Target, a Tetracyclin repressor-like C-terminal domain-containing protein from Streptomycetaceae: MGYPFQSADRSRTLWDPALSVGQTYVALARKVGEQYGLPTGLTENERLGGSDVDLTVFQQFTQGVYDRYCSTNNFVLHGLLRGLLLTSIVILEKGGGSVARNHQWEGGLLDDLDAYVRAMWTD

Starting nanobody, the first template: QVQLVESGGGLAQAGGSLRLSCAASGRTSNILYMAWFRQPPGKEREFVAAGEWSGDRTYYADSVKGRFTISRDNAKNTVYLQMNSLKPEDTAVYYCAAIVLDLRSGGNWDTYWGQGTQVTVSS

Predicted complex (target, then binder):
Amino acid sequence: MGYPFQSADRSRTLWDPALSVGQTYVALARKVGEQYGLPTGLTENERLGGSDVDLTVFQQFTQGVYDRYCSTNNFVLHGLLRGLLLTSIVILEKGGGSVARNHQWEGGLLDDLDAYVRAMWTD
Amino acid sequence: QVQLVESGGGLAQAGGSLRLSCAASGRTSNILYMAWFRQPPGKEREFVAAGEWSGDRTYYADSVKGRFTISRDNAKNTVYLQMNSLKPEDTAVYYCAAIVLDLRSGGNWDTYWGQGTQVTVSS
Repeated sequence: MGYPFQSADRSRTLWDPALSVGQTYVALARKVGEQYGLPTGLTENERLGGSDVDLTVFQQFTQGVYDRYCSTNNFVLHGLLRGLLLTSIVILEKGGGSVARNHQWEGGLLDDLDAYVRAMWTD
Repeated sequence: QVQLVESGGGLAQAGGSLRLSCAASGRTSNILYMAWFRQPPGKEREFVAAGEWSGDRTYYADSVKGRFTISRDNAKNTVYLQMNSLKPEDTAVYYCAAIVLDLRSGGNWDTYWGQGTQVTVSS
């Protein structure tokens, strides 16, 4: 049983995790978004299940989380944000977007990106 | 609370090699990463390489990948930067940095800097 993330026009599935994984991601994204005043761009689809992704809003959400990850010097906050951020980047890139990467040191953030791409791969 | 002493800078010909050393002393148990930065003439300081103090992950700027290697000797509390295939563009003051966890701050880190060592690469 899955929890598909689909582009808003439903032309592409961006990520299709197990139900509990997708629900956990949405809950975390929503709470972090509330904490930082960032709309997520994720709308649960009651009829079809999963979430529709407004890629314009989700781009801004993902960029906002990236900027906060890179601007804090708190080791624990880095760990709390890292998984959410990497997952969000993969979803965004599958939708054709990317974060603007203007920080010279990202704490090794993107070394794990290939592992996330492989774990999240959808055709 | 961490002191850093760099050595190994000097003159090299293009295509040559140099090895920089950075010895750490003081409260080294809280070091998270050791890193090298450089400041070319008339430019801002830029990231070169970093390695985990207690782990095996290493990170490199794109401009040095495949030419420079960071390594460490735990017994000597020393990190190295092996610089091969040197180019005139590698001319800079090279700084060692330690990213150190501050246990009193609820998980923040601080950065400690060495004094720098000059590397000059002539054509």

Every structure and every change in binding described here is computed by a model that judges predicted interfaces; none is measured. Residues are numbered sequentially along each chain.

## Variant 1: positions 32 and 59

Two mutations are made together: L to R at position 32, in CDR1, and Y to R at position 59, in CDR2. The modelled interaction gets weaker, so the template stays as it is. Both mutations replace an uncharged side chain, one greasy and one aromatic, with a long, positively charged one. The model cannot place the template or the variant on the target reliably, so no contacts are available to explain the result or to divide it between the two positions.

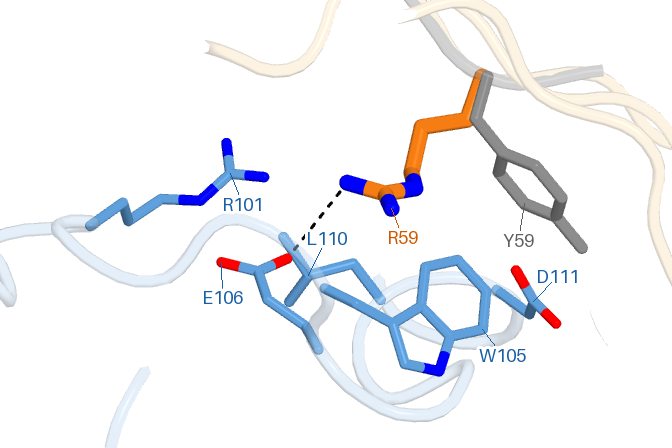
Close-up of Y59R, with the old side chain in gray, the new one in orange and target residues including W105, E106 and D111 in blue; the old nanobody is laid onto the new pose. Dashes in these pictures mark polar contacts in a single prediction; some don't hold up in repeat predictions, and the text doesn't count them.

## Variant 2: position 32

Here L to F at position 32 stands alone. The modelled interaction again gets weaker, and the template is kept. Phenylalanine stays hydrophobic but is larger than leucine and adds an aromatic ring. Because this is a single mutation, the loss belongs to it, at least in this template. The cause stays open, since neither design has a dependable predicted position on the target.

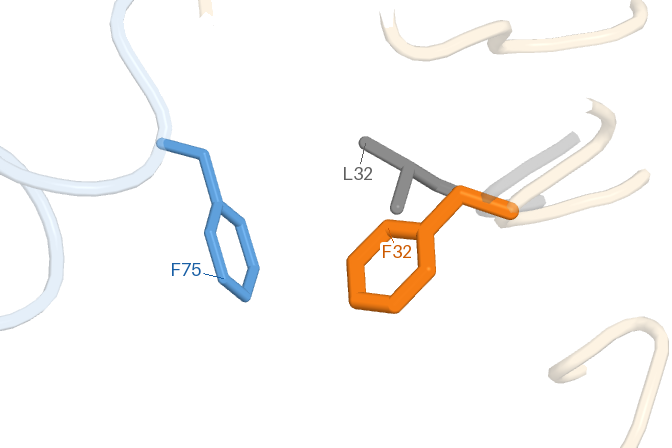
Close-up of L32F beside the target's F75.

## Variant 3: positions 30 and 53

This variant combines N to S at position 30, in CDR1, with W to R at position 53, in CDR2. It is predicted to bind more weakly than the template, which is retained. The first mutation shortens a polar side chain; the second exchanges a large aromatic surface for a positive charge. The second is the more drastic change chemically, but that does not show it is to blame: the pair is tested only together, and no reliable contacts are available.

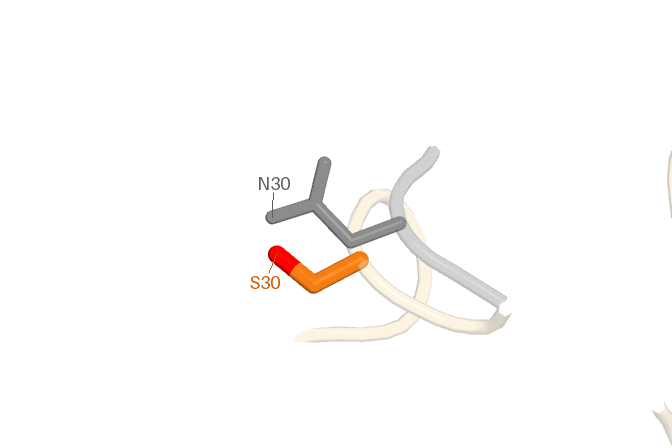
Close-up of N30S, with no target residue close enough to be drawn.

## Variant 4: positions 33, 50 and 57

Three mutations arrive at once: Y to H at position 33 in CDR1, and A to V at position 50 and R to Y at position 57, both in CDR2. The modelled interaction weakens, and the template does not change. Histidine is a smaller, more polar ring than tyrosine, valine is bulkier than alanine, and tyrosine gives up arginine's positive charge. Any of these could matter, but without a trustworthy pose the contacts cannot say which.

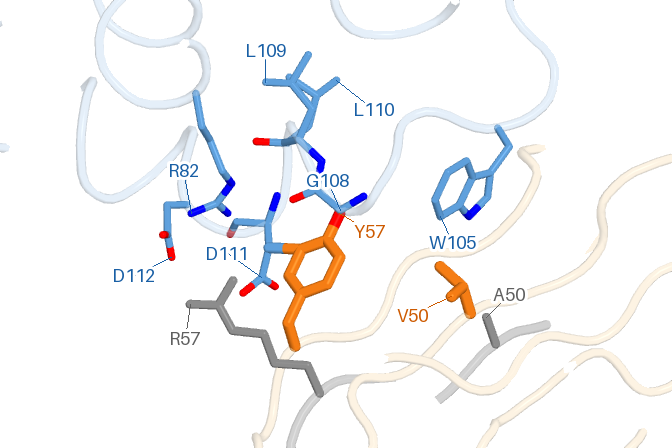
Close-up of R57Y and A50V, with target residues including W105, G108, D111 and D112.

## Variant 5: positions 32 and 59

The mutations are L to I at position 32 and Y to L at position 59. Once more the modelled interaction gets weaker, and the template is carried on. Isoleucine differs from leucine mainly in shape, whereas leucine at 59 removes both the aromatic ring and the hydroxyl of tyrosine. The larger chemical change is at 59, but the two effects are not separated, and the predicted placement is too uncertain to explain them.

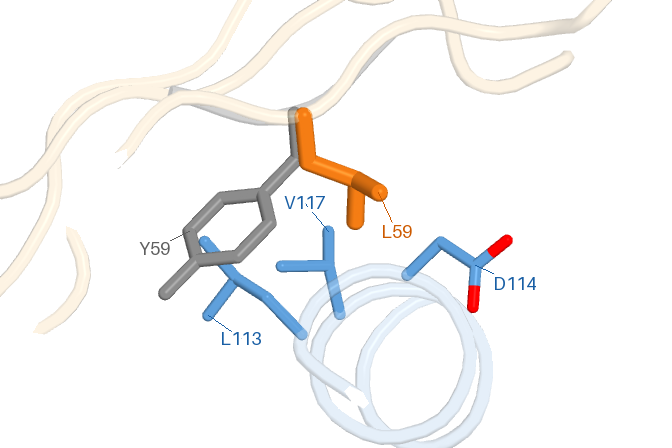
Close-up of Y59L, with the target's L113, D114 and V117 and the old nanobody laid onto the new pose.

## Variant 6: positions 33 and 111

Y to K at position 33, in CDR1, is paired with T to E at position 111, in CDR3. The modelled interaction gets stronger, and this variant becomes the template. It also gains a reliable predicted pose, in which the nanobody's K33 lightly touches the target's W105 and G108, and its E111 lightly touches W105. Perhaps a long charged side chain at one or both positions helps settle the nanobody in a defined place, but the pair does not show which matters.

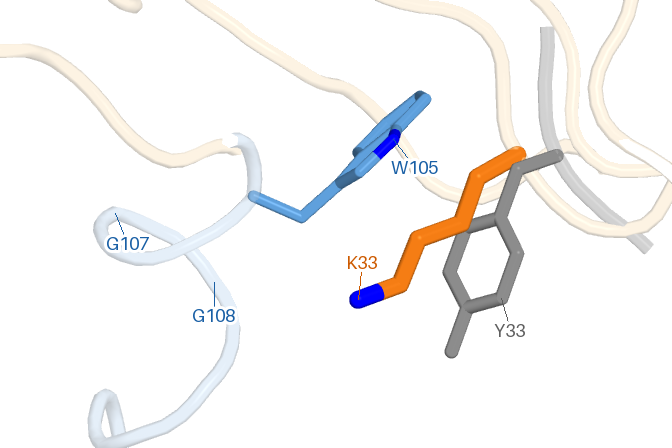
Close-up of Y33K near the target's W105, G107 and G108.

## Variant 7: positions 59, 97 and 99

The mutations are Y to W at position 59 in CDR2, and A to W at position 97 and I to A at position 99 in CDR3. The modelled interaction strengthens, and the variant becomes the new template. In the old template, Y59 rests against the target's G108 and D111. W59 keeps those contacts, adds W105 and hydrogen-bonds to D111. At 97, a light touch on W105 becomes firm contact, while A99 gives up the contact I99 had with W105. The nanobody's F47 and A50 also reach W105, although A35, F37 and N108 each lose a contact. A likely reason for the gain is the added aromatic surface facing an aromatic target residue, though the three mutations are not tested apart.

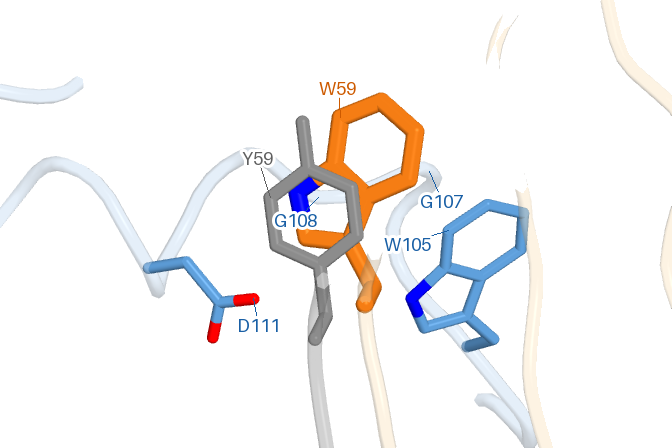
Close-up of Y59W with the target's W105, G107, G108 and D111.

## Variant 8: position 32

L to F at position 32 returns, now in a different template. This time the modelled interaction is about unchanged, and the template stays. Both L32 and F32 lie against the target's F75, so one hydrophobic side chain stands in for another. The hydrogen bond from the nanobody's W59 to the target's D111 disappears, apparently at little cost. The same mutation weakened the first template, a reminder that its effect depends on its surroundings.

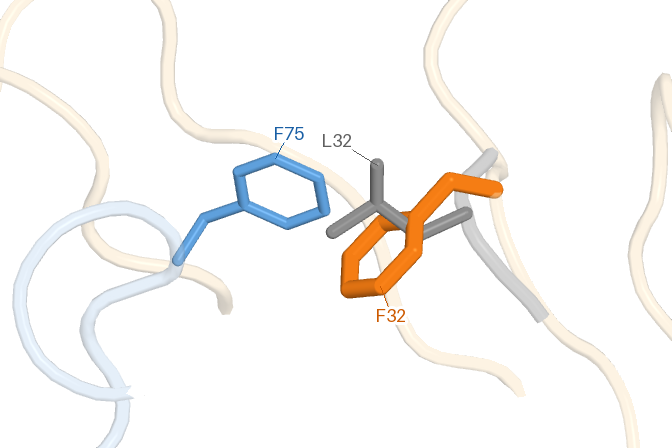
Close-up of L32F against the target's F75.

## Variant 9: position 59

W to Y at position 59 is tested alone. The modelled interaction gets much weaker, and the template is kept. W59 lies against the target's W105, G108 and D111 and hydrogen-bonds to D111; with Y59, the model no longer finds a reliable pose. Tyrosine is aromatic too, but smaller, so it probably covers less of W105. As a single mutation, this ties the large loss to position 59.

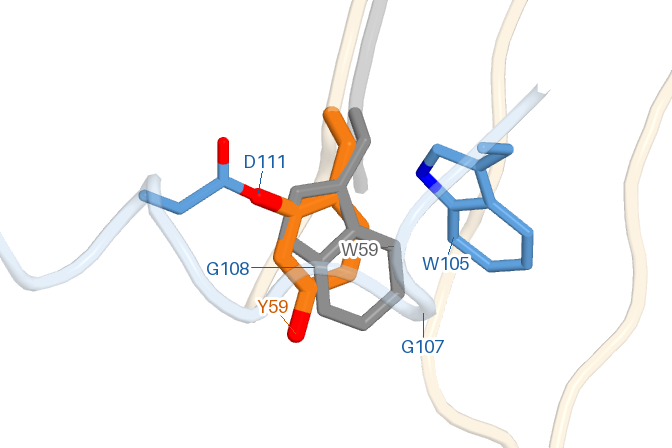
Close-up of W59Y with the target's W105, G107, G108 and D111.

## Variant 10: position 111

The mutation is E to D at position 111, in CDR3. The modelled interaction holds about level, so the template does not change. Aspartate carries the same negative charge on a shorter side chain. E111 only grazes the target's N73, and D111 of the nanobody has no lasting contact with the target. The hydrogen bond between W59 and the target's own D111 is also lost. So little contact at the start probably leaves little to lose.

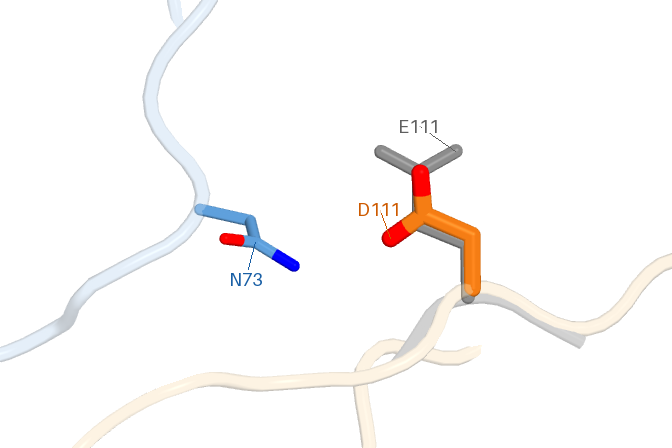
Close-up of E111D near the target's N73.

## Variant 11: position 35

A to G at position 35, at the end of CDR1, removes a single methyl group. The modelled interaction gets stronger, and G35 enters the template. Yet neither A35 nor G35 has a lasting contact with the target, and W59 loses its hydrogen bond to the target's D111. The contacts therefore do not explain the gain. It may be indirect, through how the nanobody itself arranges, but that is only a guess.

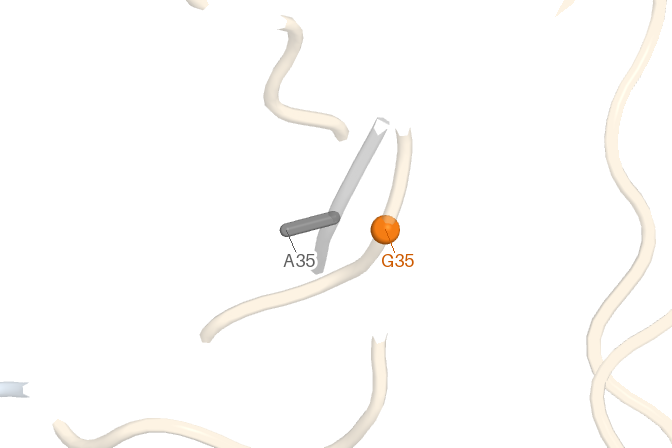
Close-up of A35G, with no target residue close enough to be drawn.

## Variant 12: positions 30, 35 and 59

Three mutations are combined: N to S at position 30, G to A at position 35, which undoes the previous change, and W to Y at position 59. The modelled interaction becomes much weaker, and the template remains. Neither N30 nor G35 touches the target steadily, while W59 lies against the target's W105, G108 and D111. The reliable pose is lost. W59Y alone caused a similarly large loss when position 35 was alanine, so it is the likeliest source here, though the other two may contribute.

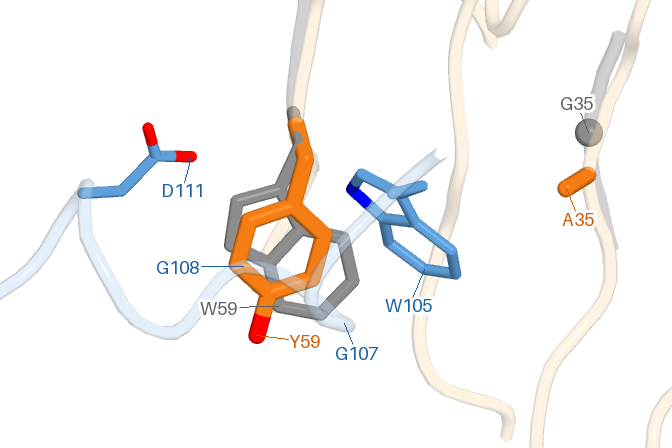
Close-up of W59Y and G35A with the target's W105, G107, G108 and D111.

## Variant 13: positions 59 and 97

W to Y at position 59 joins W to A at position 97, removing both tryptophans. The modelled interaction weakens greatly, and the template is retained. Here the pose survives and shows what changes. Y59 still meets the target's G108 and D111, and now G107, but no longer W105. A97 still touches W105, with a much smaller side chain. The nanobody's F47 also leaves W105, and K33 loses its hydrogen bond to the backbone of G107, while E111 gains one to W105. The likely cause is reduced aromatic cover over W105, with the two shares unseparated.

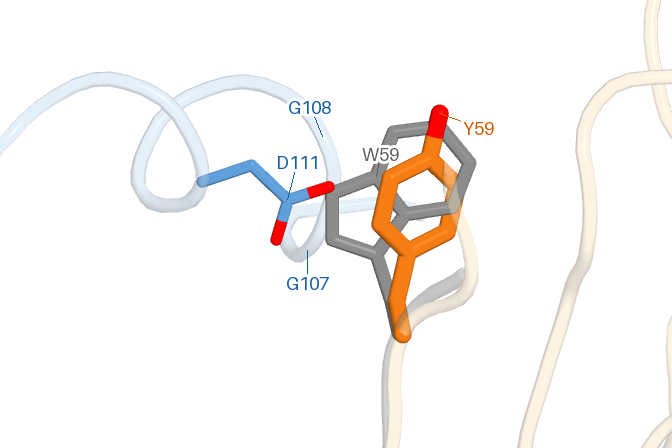
Close-up of W59Y with the target's G107, G108 and D111, the old nanobody laid onto the new pose.

## Variant 14: position 59

W to R at position 59 is made alone. The modelled interaction becomes much weaker, and the template does not change. With the target's D111 close to W59, a positive charge might look attractive. Instead the reliable pose disappears, along with the contacts to W105, G108 and D111. The inference is that charge does not make up for the lost aromatic surface.

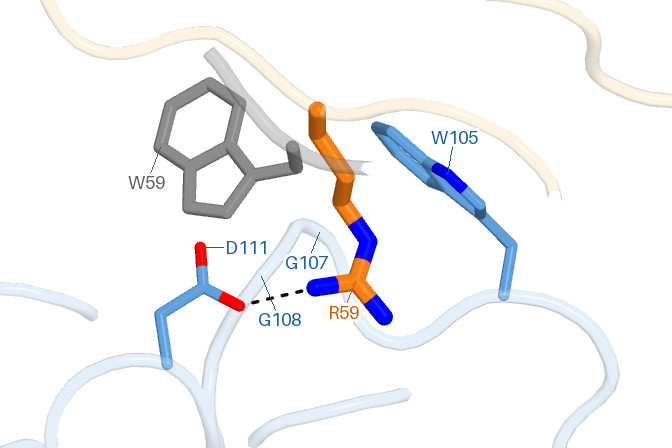
Close-up of W59R with the target's W105, G107, G108 and D111.

## Variant 15: positions 59 and 106

W to R at position 59 is now combined with G to L at position 106, in CDR3. Again the modelled interaction is far weaker, and the template is kept. G106 hydrogen-bonds through its backbone to the target's N74, a contact that a bulky leucine might disturb. But W59R is already very damaging alone, and the pose is again unreliable, so the cost of G106L cannot be judged.

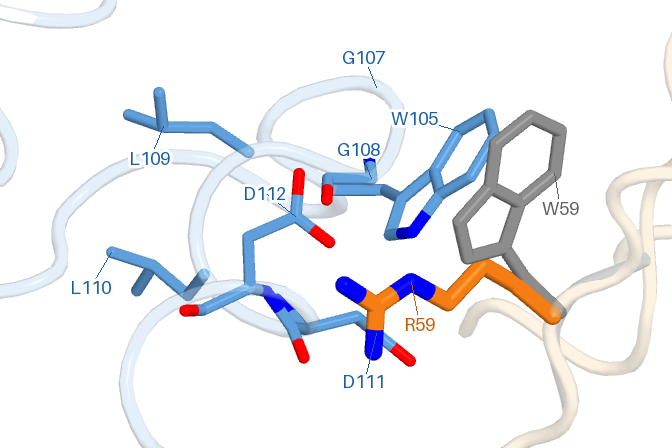
Close-up of W59R, the variant laid onto the earlier design's pose, with target residues including W105, G108, D111 and D112.

## Variant 16: positions 50, 101 and 109

The mutations are A to M at position 50 in CDR2, with L to K at position 101 and W to Y at position 109, both in CDR3. The modelled interaction gets much weaker, and the template stands. In it, A50 lies against the target's W105, L101 lightly touches F75, and W109 contacts N73, N74, F75 and H78 while its backbone hydrogen-bonds to N73. None of these contacts can be relied on in the variant. Extra bulk at 50 or a charge beside F75 could plausibly disturb the fit, but the three mutations cannot be ranked.

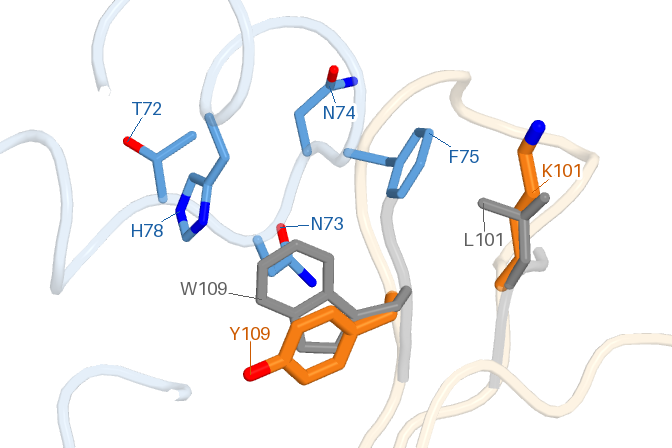
Close-up of W109Y and L101K, the variant laid onto the earlier design's pose, with target residues including N73, N74, F75 and H78.

## Variant 17: positions 32 and 109

L to F at position 32 is paired with W to Y at position 109. The modelled interaction gets stronger, and both mutations enter the template. F32 keeps the contact with the target's F75. Y109 gives up its own contact with F75 but still meets N73, N74 and H78, and the nanobody's L101 now lies more firmly against F75. Y109 also keeps the backbone-to-backbone hydrogen bond with N73, and its side chain now hydrogen-bonds to N73. That added polar contact is a plausible benefit, but the pair is not separated.

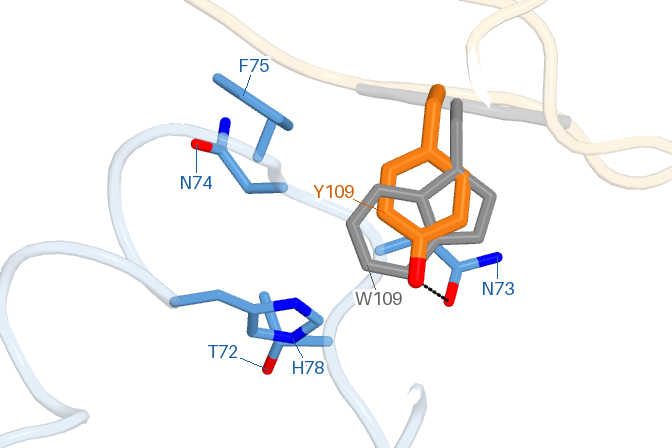
Close-up of W109Y with target residues including N73, N74, F75 and H78.

## Variant 18: positions 57 and 109

R to K at position 57, in CDR2, accompanies Y to H at position 109. The modelled interaction gets much weaker, and the template is unchanged. R57 forms a salt bridge with the target's D112, and Y109 holds N73 as just described; neither contact remains dependable. Lysine keeps the positive charge and histidine keeps a ring, so similar chemistry is evidently not enough for the pair. Which substitution costs more is unknown.

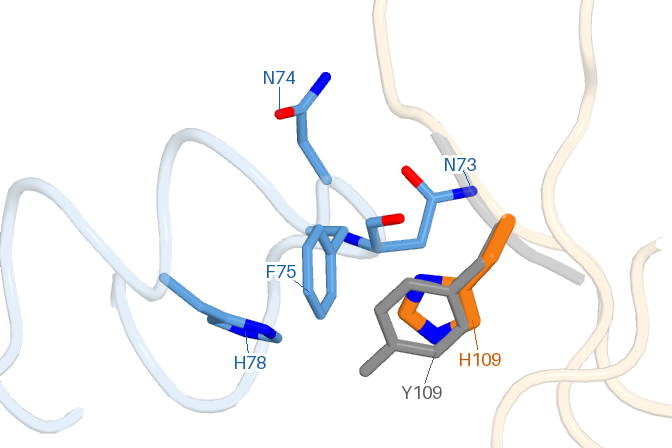
Close-up of Y109H with the target's N73, N74, F75 and H78.

## What this target wants from a binder

Variant 17 is the best design overall, with a much stronger modelled interaction than the starting nanobody: QVQLVESGGGLAQAGGSLRLSCAASGRTSNIFKMGWFRQPPGKEREFVAAGEWSGDRTWYADSVKGRFTISRDNAKNTVYLQMNSLKPEDTAVYYCWAAVLDLRSGGNYDEYWGQGTQVTVSS

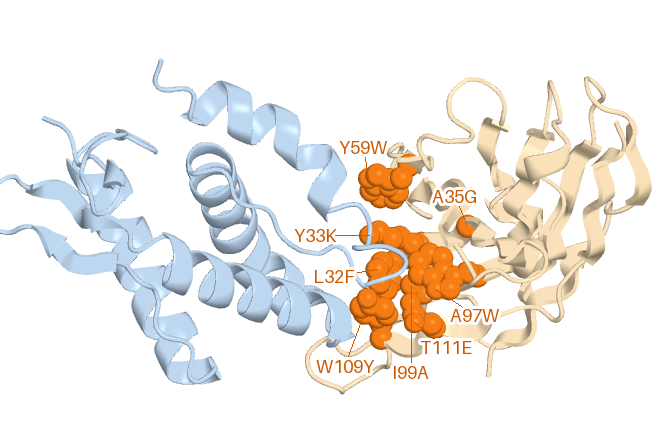
The whole final complex, with the target in pale blue, the nanobody in pale orange and the side chains that differ from the start as orange spheres.

The predictions favor a nanobody built around the target's W105, which is met by K33, F37, F47, A50, W59 and W97. Position 59 carries the clearest lesson: it needs tryptophan. Tyrosine or arginine there brings a large predicted loss, each shown by a single mutation. Tryptophan at 97 also suits W105, though its share is never isolated.

Around this center, position 33 favors lysine, which reaches the backbone of the target's G107, and position 35 favors glycine over alanine for reasons the contacts do not reveal. Position 50 seems best left small, since valine and methionine appear only in weaker combinations. R57 is worth keeping for its salt bridge with D112; tyrosine and lysine there also appear only in weaker combinations.

At the edge near the target's F75, positions 32 and 101 call for hydrophobic side chains. Phenylalanine at 32 depends on context: harmful at first, neutral later, and then part of the best pair. Position 109 favors an aromatic side chain that can also hydrogen-bond to N73, as tyrosine does, while G106 offers its backbone to N74. At 111, glutamate and aspartate perform about alike.

What to avoid, then, is shrinking or charging position 59 above all. More tentatively, the predictions also speak against bulk at 50, charge at 101 and histidine at 109, each seen only alongside other mutations.